Scientist: The target is a cytidyltransferase-like domain-containing protein from Thraustochytriaceae, possibly just one domain of it: MGKVVVVSGYFDPLHYGHVDYLKKAKALANQGDGKGTLWVVVNNDHQAANKKGKAFMPCTERVKMVRALRCVDAAMEAPDMDESVSMGIESIHPDIFAIGLDEGPEYMAKERETCKRLNIQVVCPLGARVQSSSWLIERAAAASKKA

The starting design is a 67-residue minibinder: MKSKAEIVEEALEEFEEILEENGEADVELMREFILRAFELFPDLDDDEDLDLFLDFNVKLIEIYERF

In silico complex, binder last:
Amino acid sequence: MGKVVVVSGYFDPLHYGHVDYLKKAKALANQGDGKGTLWVVVNNDHQAANKKGKAFMPCTERVKMVRALRCVDAAMEAPDMDESVSMGIESIHPDIFAIGLDEGPEYMAKERETCKRLNIQVVCPLGARVQSSSWLIERAAAASKKA
Amino acid sequence: MKSKAEIVEEALEEFEEILEENGEADVELMREFILRAFELFPDLDDDEDLDLFLDFNVKLIEIYERF
Repeated sequence: MGKVVVVSGYFDPLHYGHVDYLKKAKALANQGDGKGTLWVVVNNDHQAANKKGKAFMPCTERVKMVRALRCVDAAMEAPDMDESVSMGIESIHPDIFAIGLDEGPEYMAKERETCKRLNIQVVCPLGARVQSSSWLIERAAAASKKA
Repeated sequence: MKSKAEIVEEALEEFEEILEENGEADVELMREFILRAFELFPDLDDDEDLDLFLDFNVKLIEIYERF
């Protein structure tokens, strides 16, 4: 059964690391033979200004570029007035919220709390280390089948 | 007759020449070049087009960072 997966990011501008991450998130949504849905919440211009000075690309352009990717089913600007994407997550109500890199227990704390409250699974990390974890899970499944 | 790969390579050369001439980094120019390149690849369904666009963005940023 396919899943609805949400990821977030600035994508300012879009680069290969972003695309690699988004493809992994779509693969997570397409569990088994199920067709999944990947939603992307793009951090808004206010959030970009607060975190890194000025956004290089306006959020509207960043959403357009992300939406043009084959692996992305939908994309939206974060509706949040704070620094989180919790309202974006809540409005989509996905099965899974995926986080690219584990930057410590405080990273995305509000989003994690929202996910816990709404019974949304959090997958972290889904970056460089996800390949190792997913590979190990698949190998464990294959070994279990042979046993 | 120019391939998309040739067009983006020429754009990288053009961008670098402009920055060298000006002697300073120009973030607005970098944005313009990214938007211009995106218009060449309006749908990123094709893996080769996607790779060209992403590679262009990386190289453009690398040039920008040198100034």

Where does it sit?

Colleague: Every structure and every conclusion about binding here comes from computational prediction, not measurement. The binder's second helix lies along target F56, M57 and P58 and reaches E61, K64, M65 and A68. The loop after it meets target A68, L69 and R70, while the third helix covers P13 through Y16 and V19, and also reaches M65, L69 and R70.

Scientist: What does R31->F do, in the binder's second helix?

Colleague: Predicted binding is essentially unchanged, so the starting design remains the running best. Arginine hydrogen-bonds to the backbone of target F56 and rests against M57 and P58. Phenylalanine cannot make that bond, but keeps the packing and adds E61. Nearby contacts come and go, and the gains and losses seem to cancel.

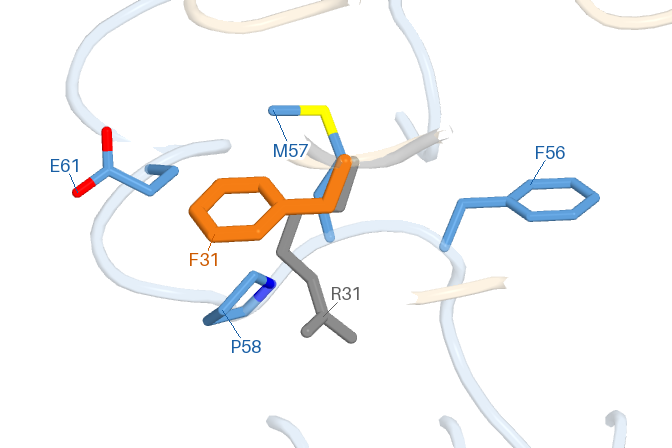
R31->F near target F56, M57, P58 and E61, with the old side chain gray, the new one orange and target residues blue, as in all the close-ups. Only one of the repeated predictions is pictured each time, with dashes for its possible hydrogen bonds; the text goes by what most predictions agree on, which may be fewer bonds.

Scientist: And L54->Y, in the third helix?

Colleague: That is predicted to weaken binding, so leucine stays. It nestles against target L14, H15 and Y16, whereas the tyrosine design has no reliable pose. The larger, polar-tipped ring may not fit there.

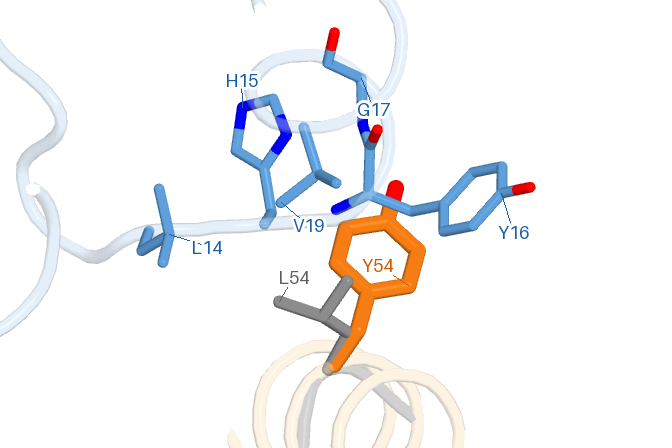
L54->Y laid onto the earlier pose, with target L14, H15, Y16, G17 and V19.

Scientist: What about L50->Y, one turn earlier?

Colleague: It is a far poorer predicted binder and is dropped. Leucine lies between target V19 and L69, both hydrophobic. With tyrosine, the binder cannot be placed with confidence, which suggests that this spot wants a compact, nonpolar side chain.

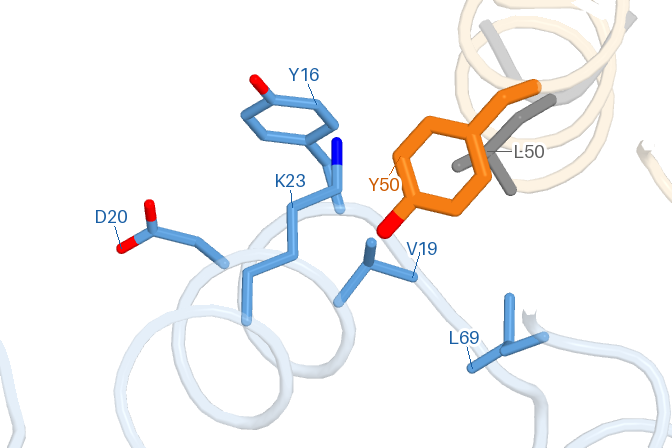
L50->Y laid onto the earlier pose, with target Y16, V19, D20, K23 and L69.

Scientist: How does L44->M fare, in the loop between those helices?

Colleague: The predicted complex is about as stable as before, and the swap is not kept. Leucine touches target A68 and L69, methionine only A68. This position seems to tolerate another hydrophobic residue of similar size.

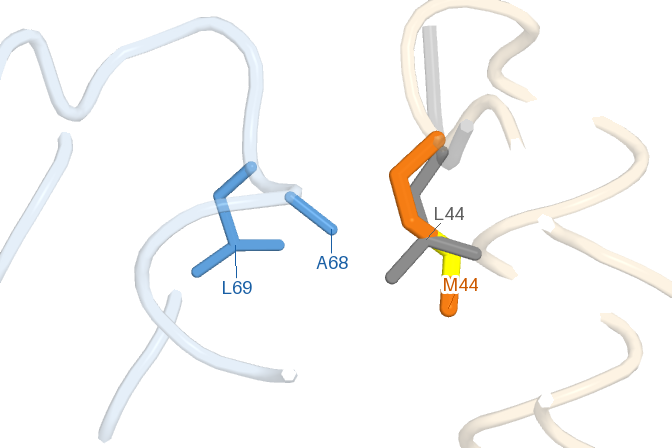
L44->M beside target A68 and L69.

Scientist: And I61->V, late in the third helix?

Colleague: It is predicted to strengthen binding and becomes the running best. Both side chains rest on target P13, so valine makes the same contact with one carbon fewer. Binder I34 also loses touch with target F56. The smaller residue might seat more comfortably, but the contacts do not explain the gain.

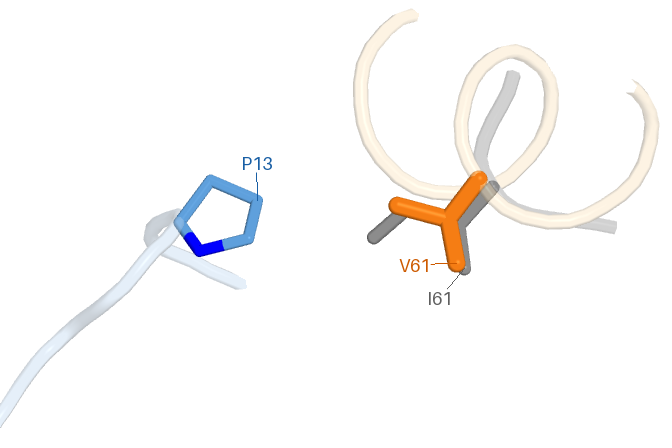
I61->V beside target P13.

Scientist: What happens with N57->F, in the same helix?

Colleague: That swap is predicted to destabilize the complex, so asparagine stays. Its amide hydrogen-bonds to the backbone of target L14. Phenylalanine instead leans on target P13 and I137, and the pose shifts. Binder I34 regains target F56 but leaves P13 and M65, while binder V27 and V61 reach target S144 and L136. The new packing apparently cannot replace a bond that may help position the helix.

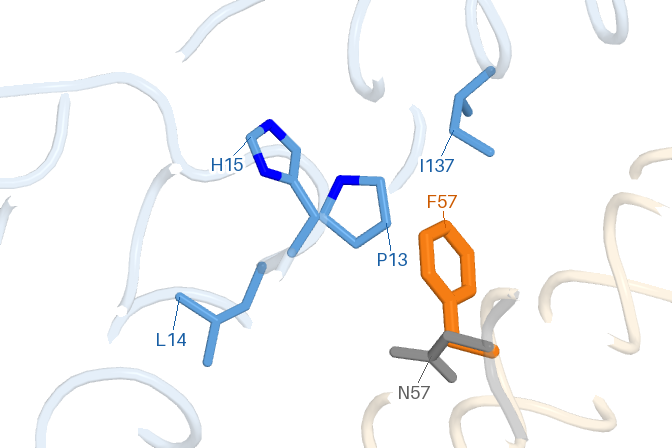
N57->F with target P13, L14, H15 and I137.

Scientist: What of D47->E + V58->A, both in the third helix?

Colleague: This design is a better predicted binder, and both swaps join the running best. Aspartate forms a salt bridge with target R70, while the longer glutamate pairs with K23. Valine only grazes target Y16, and alanine has no lasting contact. The new charge pairing could help, as could alanine's preference for helices, but their effects cannot be separated.

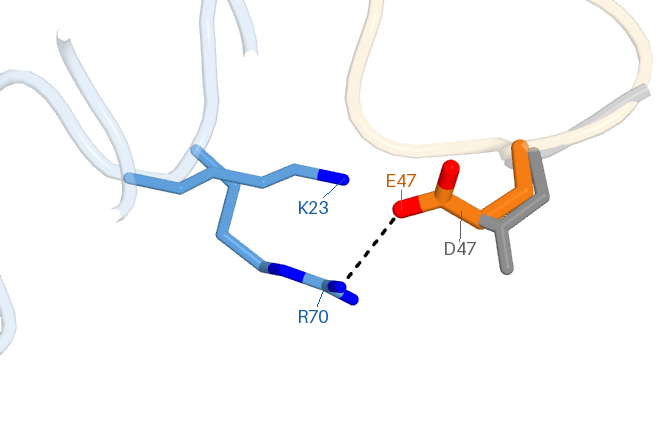
D47->E with target K23 and R70.

Scientist: And F53->Y, also in that helix?

Colleague: It is predicted to weaken binding sharply and is discarded. Phenylalanine packs against target M65, which tyrosine hardly reaches. The only chemical difference is a hydroxyl, so a plausible cause is a polar group crowded into hydrophobic surroundings.

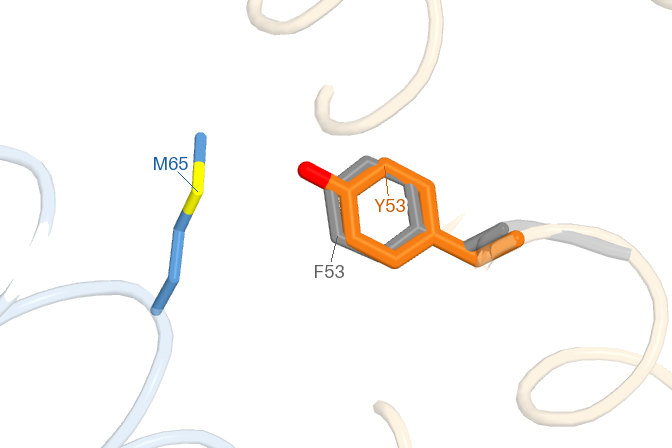
F53->Y beside target M65.

Scientist: How about D43->M + R66->L, in the loop and near the binder's end?

Colleague: The pair is predicted to destabilize the complex, and neither is kept. Aspartate and methionine both merely brush target A68, and leucine loses arginine's faint touch on S144. Elsewhere, binder I34 gains target F56, but binder V27, L50 and V61 lose target K54, L69 and P13, respectively. Removing two peripheral charges may disturb the fit indirectly, though neither swap can be blamed alone.

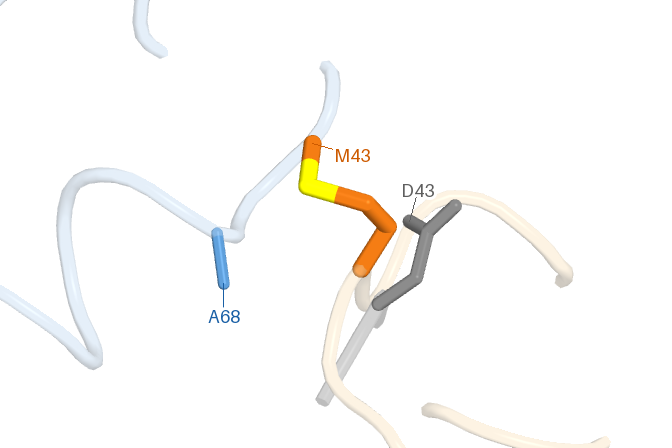
D43->M beside target A68.

Scientist: What does L50->K do?

Colleague: It makes a much poorer predicted binder, so leucine remains. Its packing on target V19 and L69 gives way to an uncertain pose. Lysine would bring charge to a hydrophobic patch near target K23, itself positive. Together with the tyrosine result, this points to a need for a modestly sized, fully nonpolar residue.

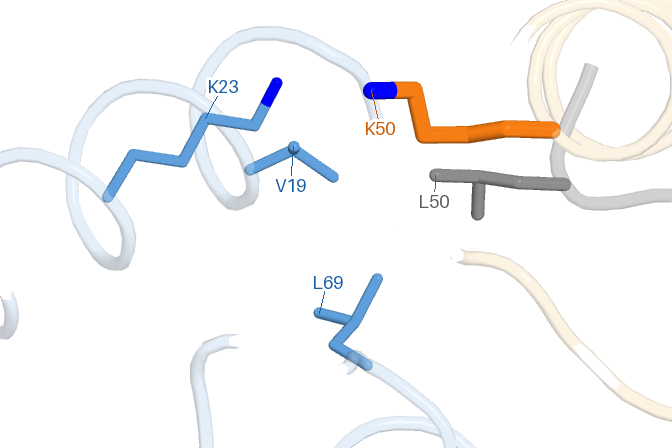
L50->K with target V19, K23 and L69.

Scientist: And L35->Y, in the second helix?

Colleague: That is predicted to weaken binding, and the running best stands. Tyrosine keeps leucine's contacts with target M57 and E61 and adds M65, while binder D45 gains a backbone hydrogen bond to target R70. These contacts do not account for the decline, and they show that touching more need not mean fitting better.

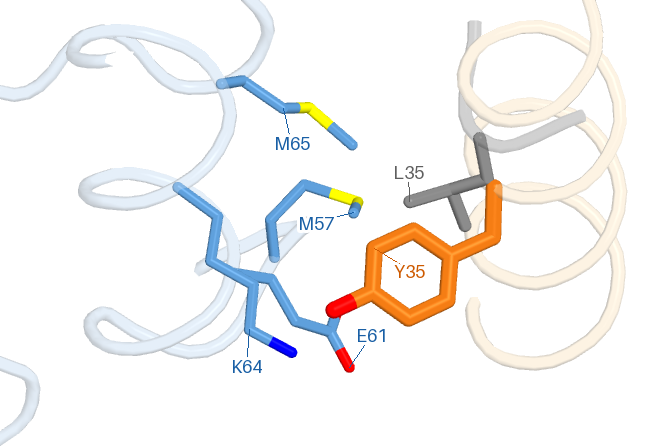
L35->Y with target M57, E61, K64 and M65.

Scientist: What about F38->L, a turn further on?

Colleague: It is predicted to destabilize the complex severely and is left behind. The ring spans target M65 and A68, but leucine reaches only M65. Binder I34 also loses target M65, and binder L35 loses M57. The broad ring probably supports the packing of this whole stretch.

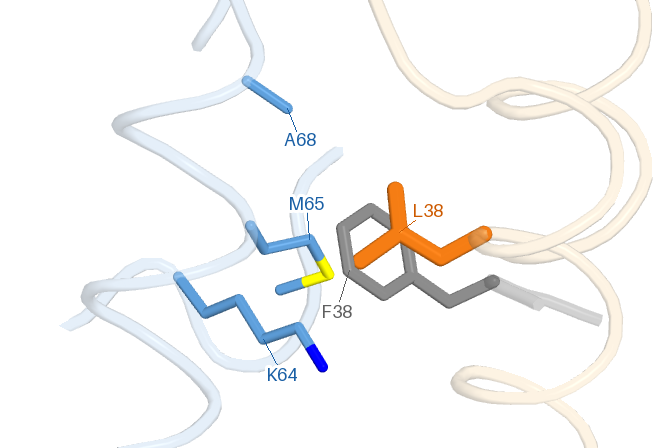
F38->L with target K64, M65 and A68.

Scientist: And its neighbor, A37->G?

Colleague: This one is predicted to stabilize the complex and becomes the running best. Neither residue makes a persistent target contact. Binder I34 picks up target F56, while binder F53 loosens from M65. Glycine usually costs helix stability, but removing the methyl might let the binder's helices settle differently. The contacts offer no clear explanation.

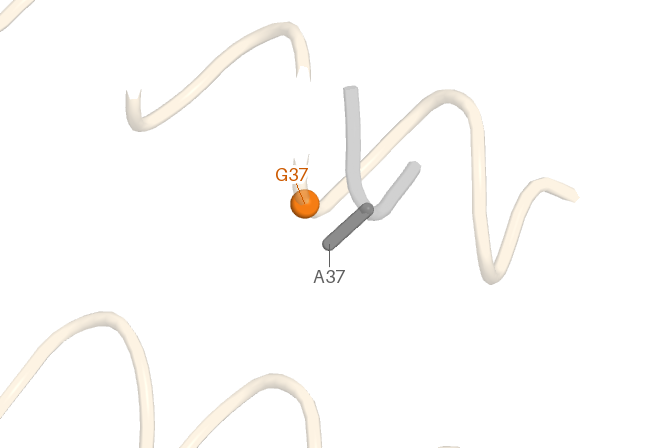
A37->G, with no target residue close enough to draw.

Scientist: How does S3->T fare, near the start of the chain?

Colleague: Predicted binding stays about level, and serine is retained. Neither small, polar residue engages the target, so little change makes sense.

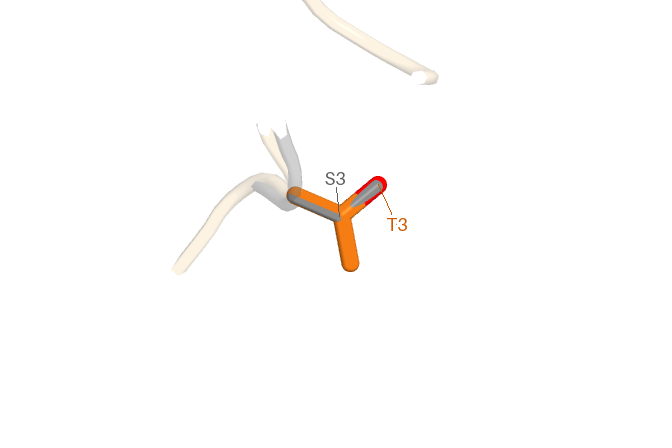
S3->T, with no target residue near enough to show.

Scientist: What about V27->W + F53->V, in the second and third helices?

Colleague: Together they are predicted to weaken binding greatly, and both are dropped. V27 sits against target K54 and F56, and F53 now only skims L14 and M65. The new design has no dependable pose. Tryptophan could crowd the target's loop, or valine could leave a cavity where the ring sits, but the pair does not reveal which matters.

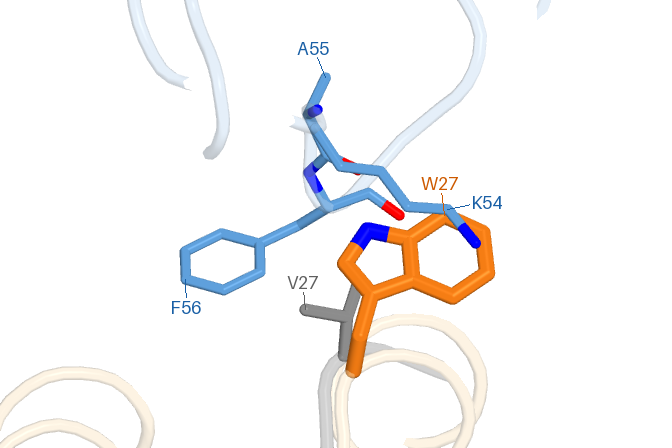
V27->W laid onto the earlier pose, with target K54, A55 and F56.

Scientist: And V8->A, in the first helix?

Colleague: It is a comparable predicted binder, so the running best holds. Neither residue has a steady hold on the target. Binder F53 regains target M65 and binder F38 loses A68, with no evident net effect.

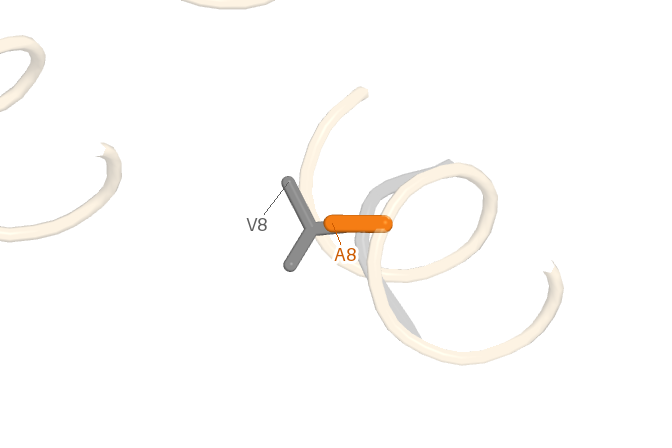
V8->A, with no target residue within drawing range.

Scientist: Which design comes out best overall?

Colleague: The one carrying A37->G + D47->E + V58->A + I61->V. It is a far better predicted binder than the start, with a confidently modelled interface: MKSKAEIVEEALEEFEEILEENGEADVELMREFILRGFELFPDLDDEEDLDLFLDFNAKLVEIYERF

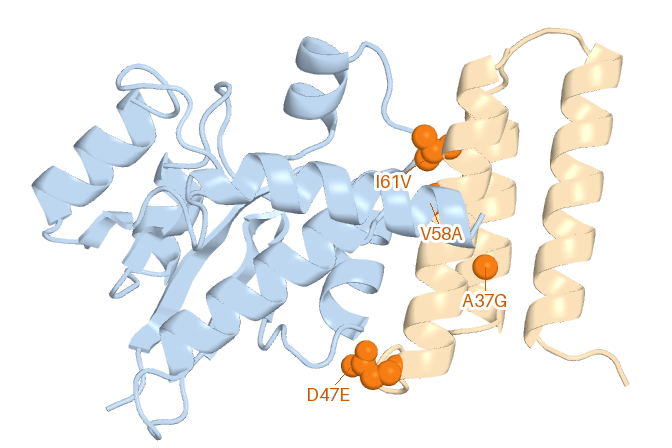
The final complex, with the target pale blue, the binder pale orange and side chains that differ from the start as orange spheres.

Scientist: So what does this target want from a binder?

Colleague: The predictions favor closely fitted hydrophobic packing. Binder V27, M30, I34 and Y64 gather around target F56, with R31, I34 and L35 on M57. They favor phenylalanine at binder 38 over target M65 and A68, and at 53 nearby. Leucine suits 35, as well as 50 against target L69 and 54 against L14 through Y16 and V19. Valine suits 61 on target P13, while 44 accepts leucine or methionine.

Polar contacts complete the modelled interface. Binder N57 hydrogen-bonds to the backbone of target L14, and binder D45 and D51 make backbone hydrogen bonds with target R70 and Y16. Acidic binder E28 and E47 pair with target K54 and K23, although glutamate at 47 is favored only in company with alanine at 58. Glycine at 37 appears to help indirectly.

The predictions argue against tyrosine at 35, 50, 53 or 54, lysine at 50, shrinking F38 to leucine, and trading N57's hydrogen bond for a bulky ring. They favor keeping those residues and making small adjustments around them.